A minibinder against a MaoC family dehydratase

The binder covers a patch of β-strands and neighbouring loops on a MaoC family dehydratase from the Bacteroidota/Chlorobiota group. The surface mixes aromatic and aliphatic side chains with charged ones, mostly arginine and lysine.

Target sequence: MAHTYETLQVGDAFSINRFISAEEVRQFADLSGDDNPIHVDPAYAQTTRFGRPIVHGVYLLGIVSKVLGRDFPGHGSVAVSISCRFLRPVHVDSEITVEVKVAEKIEKHRHVRMRIFVYTGGKMALGGEATLIPPSGDDA

The binder has 77 residues and meets this surface with two helices and a C-terminal loop.

Starting binder sequence: GKILTFSFKESELEGLTGNELQEEAFIAASKTADARKTDPDASYRVNFEGVSEETQDQFLENADELLDEYDNPYAIV

The two are predicted to dock like this:
């Protein structure tokens, strides 16, 4: 289904589950340069209140970005802004749920404001919003 | 000024899933946390209209937990 400004409705939602392995977190650390030992060093993490390595908060945003750009609204979507709070850690080798919901349509600019959420173990790990320009019929 | 008031009717909260209720509570918690940037003693209050006691308790528990996590700066980087 094409998800354009016209077809999107307030309350529309999309959700996926995603497993995040310790290995992919190590790959992101290598790619980004963010090798803070809390993300990649089990011995170090064991000395902290987290106990085990945790996923980079910005990696979670990368997964949200993939959902917005591939799944809902999908290809052709352009992010104007994304903002969030990191509320709880996500351990490596854990499953997350990513949920996005249409919160508002802004007719003047044809923007759509999305609420974005990431859950781990039934608890919110990330909450925020994104303002998007949805794809047009030409981009479908 | 340091008490943010939120109001909810039955139609806004009853029937929500656990995740949906967390999402509504997140809005209250995040606004309260934002207020604390300039007023560290800022707090929130909720006026419920026609909302069951169970849903009220769940909302408040979620909002308080999220606000506590908001004050724990350990999800960074």
């Amino acid at each position: 289904m094409a998800h354009t400004y016209e077809t999107l409705q307030v309350g529309d939602a999309f959700s996926i589950n995603r497993f995040i392995s310790a290995e992919e977190v190590r790959q992101f650390a290598d790619l980004s340069g963010d090798d803070n030992p809390i993300h990649v060093d089990p011995a170090y993490a064991q000395t902290t209140r987290f106990g085990r390595p945790i996923v980079h908060g910005v990696y979670l945003l990368g997964i949200v970005s993939k959902v917005l750009g591939r799944d809902f609204p999908g290809h052709g979507s352009v992010a104007v802004s994304i903002s969030c709070r990191f509320l709880r850690p996500v351990h490596v080798d854990s499953e997350i749920t990513v949920e996005v919901k249409v919160a508002e349509k802004i007719e003047k600019h044809r923007h759509v404001r999305m609420r974005i959420f990431v859950y781990t173990g039934g608890k919110m790990a990330l909450g925020g919003e994104a303002t998007l320009i949805p794809p047009s019929g030409d981009d479908a | 000024g340091k008490i943010l008031t939120f109001s909810f009717k039955e139609s806004e909260l009853e029937g929500l899933t656990g995740n949906e209720l967390q999402e509504e509570a997140f809005i209250a918690a995040s606004k309260t946390a934002d207020a604390r940037k300039t007023d560290p003693d800022a707090s929130y209050r909720v006026n419920f209209e026609g909302v069951s006691e169970e849903t009220q308790d769940q909302f408040l528990e979620n909002a308080d937990e999220l606000l506590d996590e908001y004050d724990n700066p350990y999800a960074i980087v």

All structures and outcomes here are computed predictions, and none has been tested by experiment. Each trial is compared with the baseline, the best design up to that point.

Trial 1 makes Tyr70Trp in the binder's second helix and gives a predicted gain. Tyrosine rests against target Arg85. Tryptophan keeps that contact, reaches target Leu87 and adds a backbone hydrogen bond to Arg85, while binder Ile76 settles against target Phe86. The larger ring probably covers this part of the surface better. Trp70 joins the baseline.

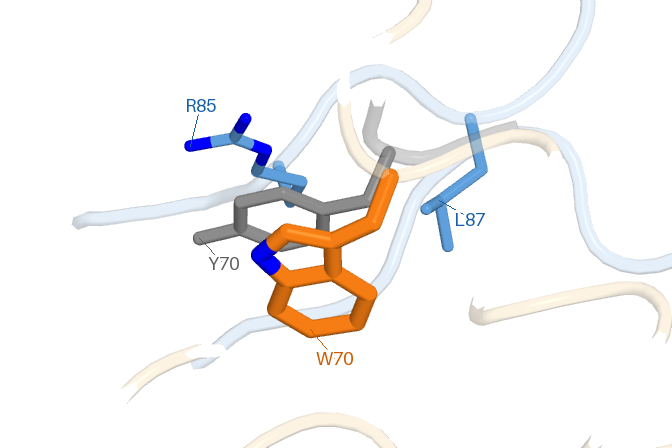
Tyr70Trp beside target Arg85 and Leu87, with the old side chain in gray, the new one in orange and target residues in blue. The close-ups each come from a single predicted structure, whose polar contacts are dashed; the text goes by what most predictions agree on, which may be fewer bonds.

In trial 2, Tyr74Arg in the binder's C-terminal loop weakens the modelled interaction. Both side chains touch target Phe50 and Pro89, but arginine also brings its positive charge up against target Arg49. Repulsion is the likely cost, and Tyr74 stays.

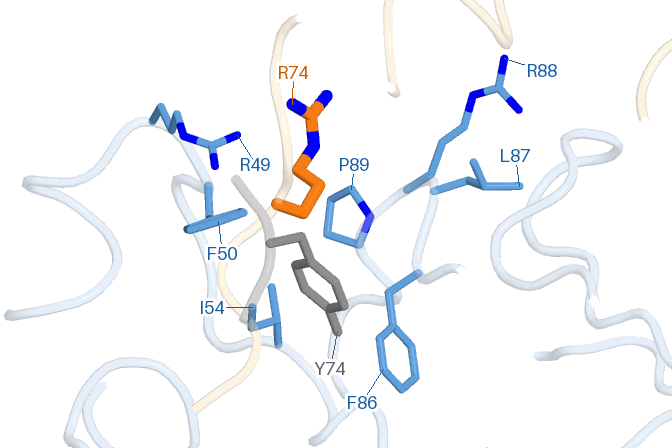
Tyr74Arg with target Arg49, Phe50, Pro89 and their neighbours.

Trial 3, Glu23Lys in the first helix, is a predicted loss. Glutamate forms a salt bridge with target Lys101, hydrogen-bonds to Tyr119 and lies against Phe117, although it sits near the like charge of target Glu99. Lysine pairs with Glu99 and keeps Phe117, but gives up Lys101 and Tyr119. The trade appears to be a poor one, and Glu23 is retained.

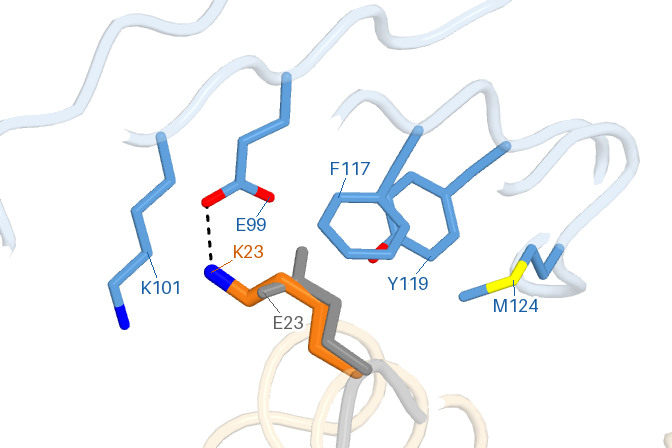
Glu23Lys among target Glu99, Lys101, Phe117 and Tyr119.

With Glu69Asn in the second helix, trial 4 makes the modelled interaction stronger. Glutamate only grazes target Leu87 and Arg88, whereas the shorter, neutral asparagine sits against Leu87 and hydrogen-bonds to its backbone. This seems to outweigh the packing lost between binder Glu23 and target Lys101, and between binder Ile76 and target Phe86. Asn69 is carried forward.

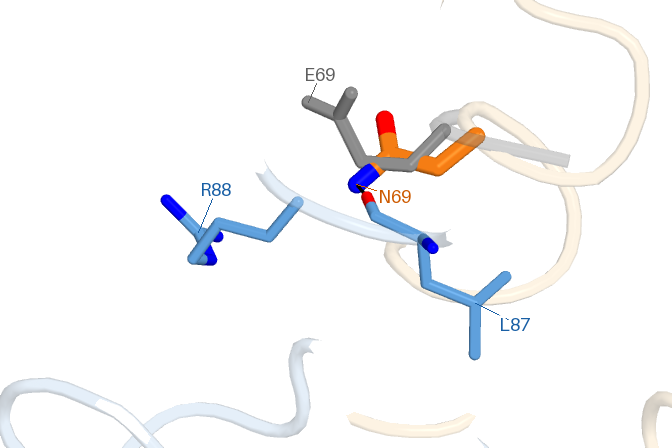
Glu69Asn next to target Leu87 and Arg88.

Trial 5 puts Asn19Met into the first helix, and the prediction is essentially unchanged. Methionine exchanges a hydrogen bond to target Glu99 for contact with Thr97, while the packing and backbone hydrogen bond to target Tyr119 persist. A bond made through the backbone needs no particular side chain, which may explain the tolerance. The baseline keeps Asn19.

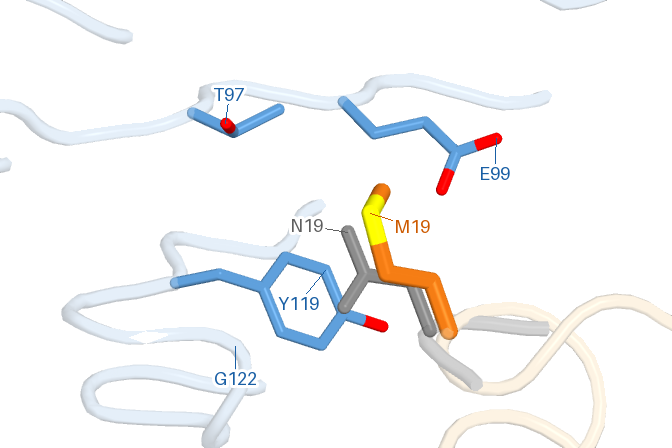
Asn19Met near target Thr97, Glu99 and Tyr119.

Glu23Ile, in trial 6, brings a predicted loss and is dropped. Isoleucine still touches target Phe117 but can make neither the salt bridge to Lys101 nor the hydrogen bond to Tyr119. As with lysine, escaping the repulsion from target Glu99 apparently does not repay the loss of these polar partners.

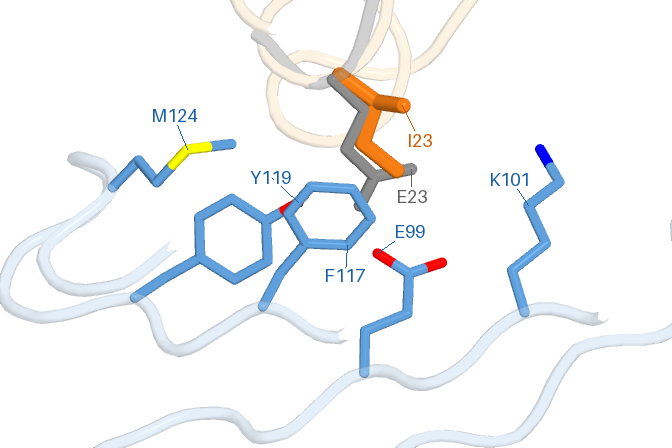
Glu23Ile with target Glu99, Lys101, Phe117 and Tyr119.

Trial 7, Tyr74Asn, leaves the modelled interaction about as strong as before. The ring's packing against target Phe50 gives way to marginal contact, and binder Val77 swaps a backbone hydrogen bond to target His39 for contact with Phe86. This suggests that the tyrosine ring contributes little. The substitution is not adopted.

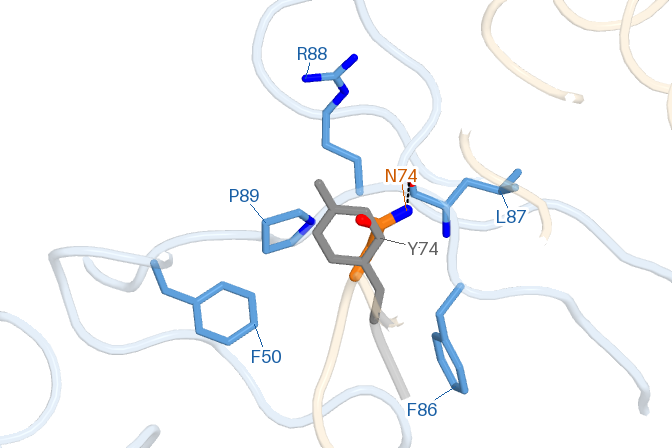
Tyr74Asn beside target Phe50 and the stretch from Phe86 to Pro89.

Trial 8 combines Asn19Phe with Asn69Leu, for no clear predicted change. Phe19 loses the hydrogen bond to target Glu99, keeps Tyr119 and adds contact with Thr97 and Gly122. Leu69 lies against target Leu87 and Arg88 without asparagine's hydrogen bond. Elsewhere, binder Trp70 leaves Leu87 and binder Asp71 loses its salt bridge to target Arg85. New packing may offset these losses, but the two effects cannot be separated. Neither substitution is kept.

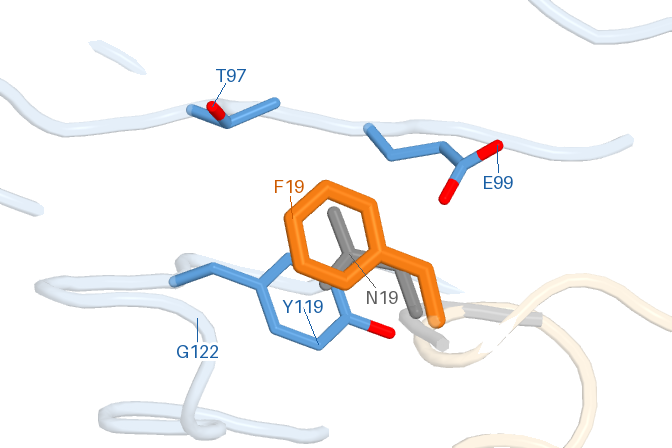
Asn19Phe with target Thr97, Glu99, Tyr119 and Gly122.

In trial 9, Trp70Glu makes the modelled interaction weaker. Glutamate gains a salt bridge to target Arg85 but forfeits tryptophan's backbone hydrogen bond and its packing against Arg85 and Leu87. Other contacts shift too: binder Asp34 pairs with Arg85 in place of Asp71, binder Lys37 comes near that same positive charge, and binder Leu66 parts from target Met124. A broad ring seems more useful here than a complementary charge, and Trp70 remains.

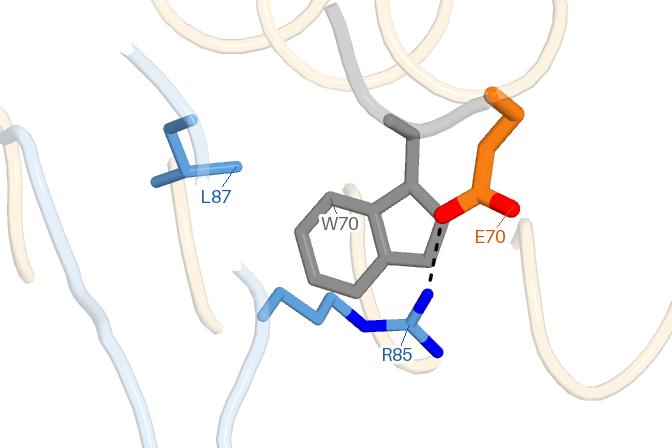
Trp70Glu beside target Arg85 and Leu87.

Trial 10 repeats Tyr74Arg, now with Asn69 in the baseline, and again shows a predicted loss. This time arginine loses contact with target Phe50 while still lying close to Arg49. The recurrence supports charge repulsion as the cause, and the baseline stands.

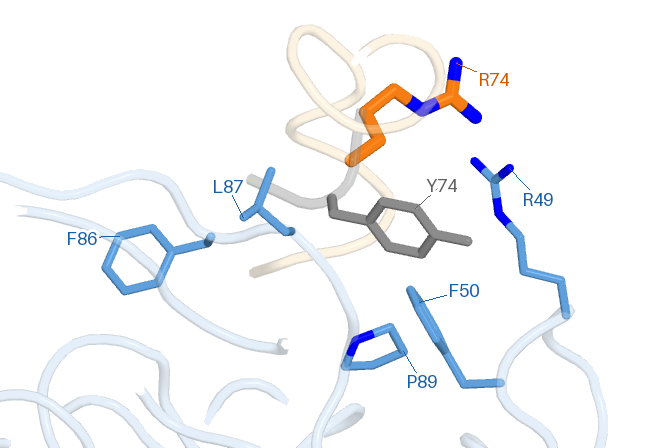
Tyr74Arg near target Arg49, Phe50 and Pro89.

Gln22His, in the first helix, weakens the modelled interaction in trial 11. Both residues fit against target Tyr119, Lys123 and Met124, but only glutamine hydrogen-bonds to the backbone of Gly122 and Met124. Its flexible amide probably reaches a geometry that the histidine ring cannot. Gln22 stays.

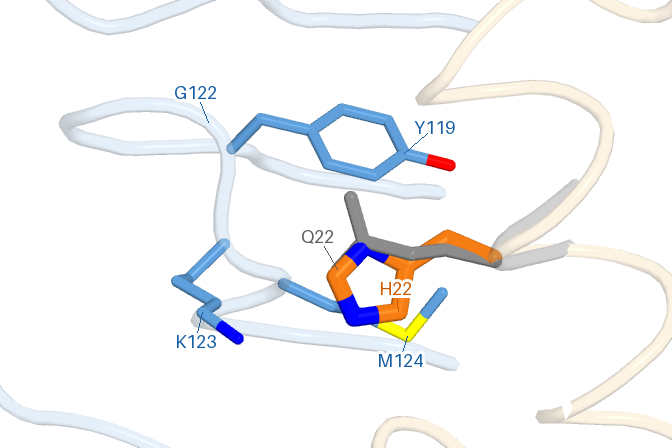
Gln22His among target Tyr119, Gly122, Lys123 and Met124.

Trial 12 makes Asn62Arg in the second helix, and the predicted loss is large. Asparagine hardly reaches target Lys123, whereas arginine places a positive charge near target Arg88. Binder Asn69 also loses its hydrogen bond and packing with target Leu87, and binder Leu66 loses Met124. Repulsion may be unsettling the helix, so even a position with little contact can do harm. Asn62 is retained.

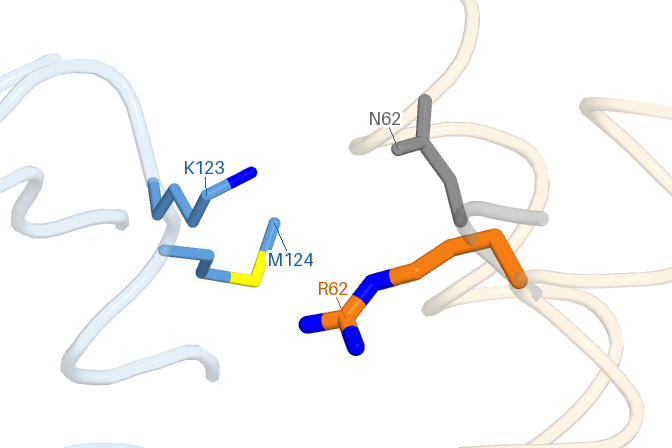
Asn62Arg next to target Lys123 and Met124.

In trial 13, Leu66Val in the same helix gives a predicted loss. Leucine spans target Leu87 and Met124, while valine reaches only Leu87, and binder Trp70 loses its own contact with that residue. Valine is probably too short to bridge the two hydrophobic side chains. The baseline keeps Leu66.

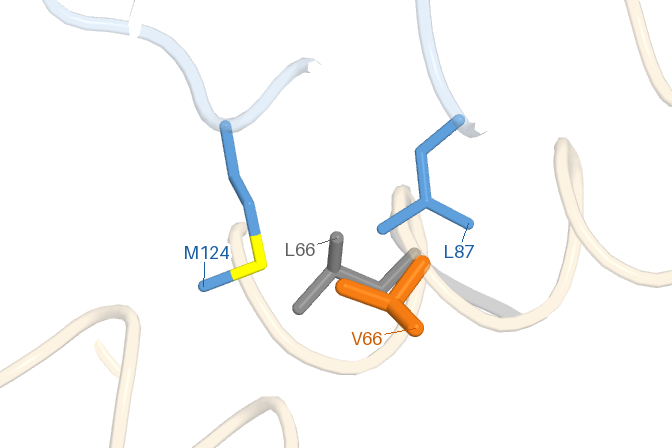
Leu66Val with target Leu87 and Met124.

Trial 14 pairs Tyr74Gly with Val77Gln in the C-terminal loop, and the modelled interaction gets stronger. Gly74 gives up target Phe50 and forms a backbone-to-backbone hydrogen bond with target Leu87, which binder Pro73 now touches as well. Gln77 loses the backbone hydrogen bond to target His39 and only brushes Arg88 and Lys123. Glycine's flexibility may let the loop lie closer to the target, though this trial alone cannot assign the credit. Both substitutions enter the baseline.

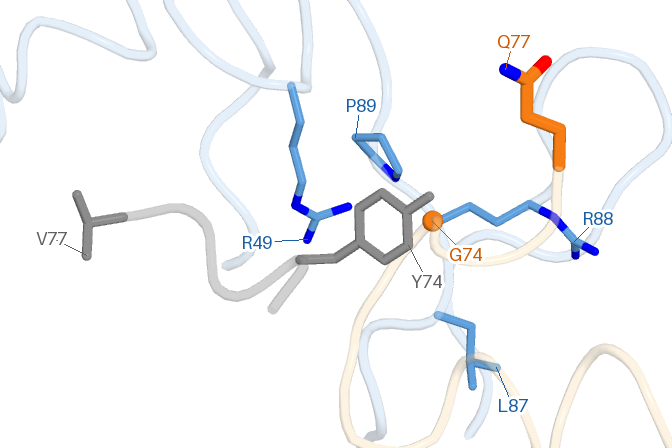
Tyr74Gly and Val77Gln, with the old binder laid onto the new pose, near target Arg49, Leu87, Arg88 and Pro89.

Phe26Gly in the first helix, trial 15, produces a large predicted loss. The phenylalanine ring sits among target Leu87, Phe117 and Met124 and over Gly127 and Gly128, whose lack of side chains presumably leaves room for it. The variant cannot be placed on the target reliably, so its contacts are unknown. Removing the ring probably empties a hydrophobic hollow, and glycine may also destabilise the helix. Phe26 stays.

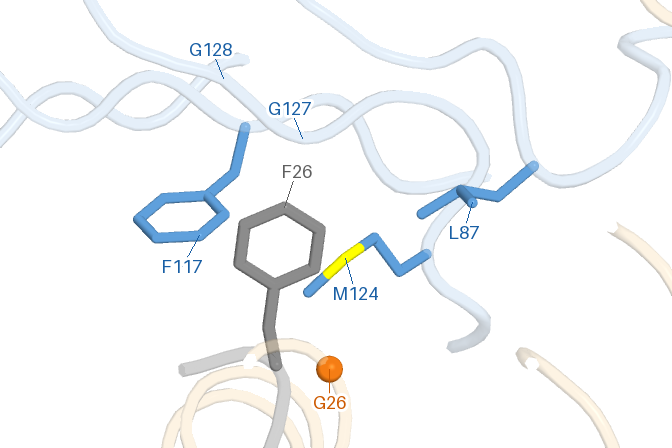
Phe26Gly with target Leu87, Phe117, Met124, Gly127 and Gly128.

In trial 16, Gly74Leu leaves the modelled interaction weaker and is not kept. Leucine restores contact with target Phe50, but the backbone hydrogen bond to Leu87 disappears, as does the one from binder Pro73 to target Arg49. Since Gln77 is present in both designs, this supports a role for glycine itself, with loop conformation apparently worth more than packing against Phe50.

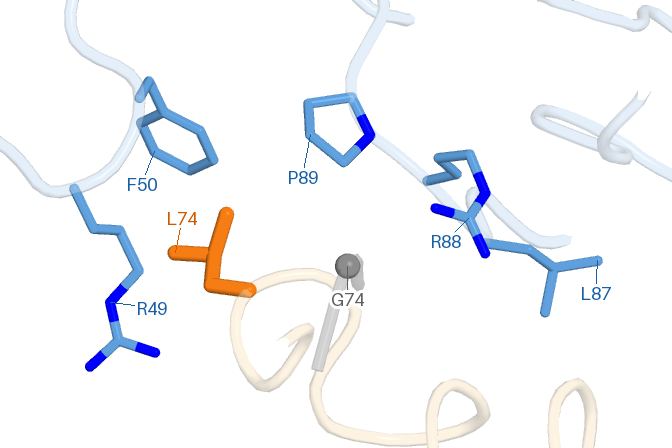
Gly74Leu near target Arg49, Phe50 and Leu87.

The best design overall is that of trial 14, which carries Glu69Asn, Tyr70Trp, Tyr74Gly and Val77Gln. It shows a large predicted gain over the start, and its interface is modelled with confidence.

Final binder sequence: GKILTFSFKESELEGLTGNELQEEAFIAASKTADARKTDPDASYRVNFEGVSEETQDQFLENADELLDNWDNPGAIQ

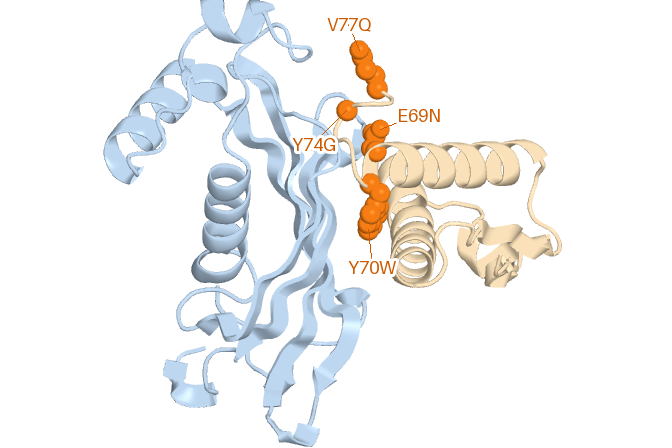
The final complex, with the target in pale blue, the binder in pale orange and the side chains that differ from the start as orange spheres.

On this target, the predictions favor a hydrophobic centre surrounded by hydrogen bonds, many of them to the target's backbone. The centre is best served by an aromatic ring at binder position 26, a side chain with leucine's reach at 66 and tryptophan at 70, which together cover target Arg85, Leu87, Phe117 and Met124. Around it, the preferred binder residues are glutamine at 22 for the backbone of target Gly122 and Met124, glutamate at 23 for target Lys101 and Tyr119, and glycine at 74 for the backbone of target Leu87. Asparagine does better than glutamate at 69, although leucine is comparable when paired with Phe19, and position 19 appears to tolerate larger hydrophobic residues.

The predictions disfavor shrinking the central side chains, giving up the polar bonds at 22 and 23, and trading the ring at 70 for a salt bridge. They also argue against positive charge at binder positions 62 and 74, where it meets target Arg88 and Arg49, respectively.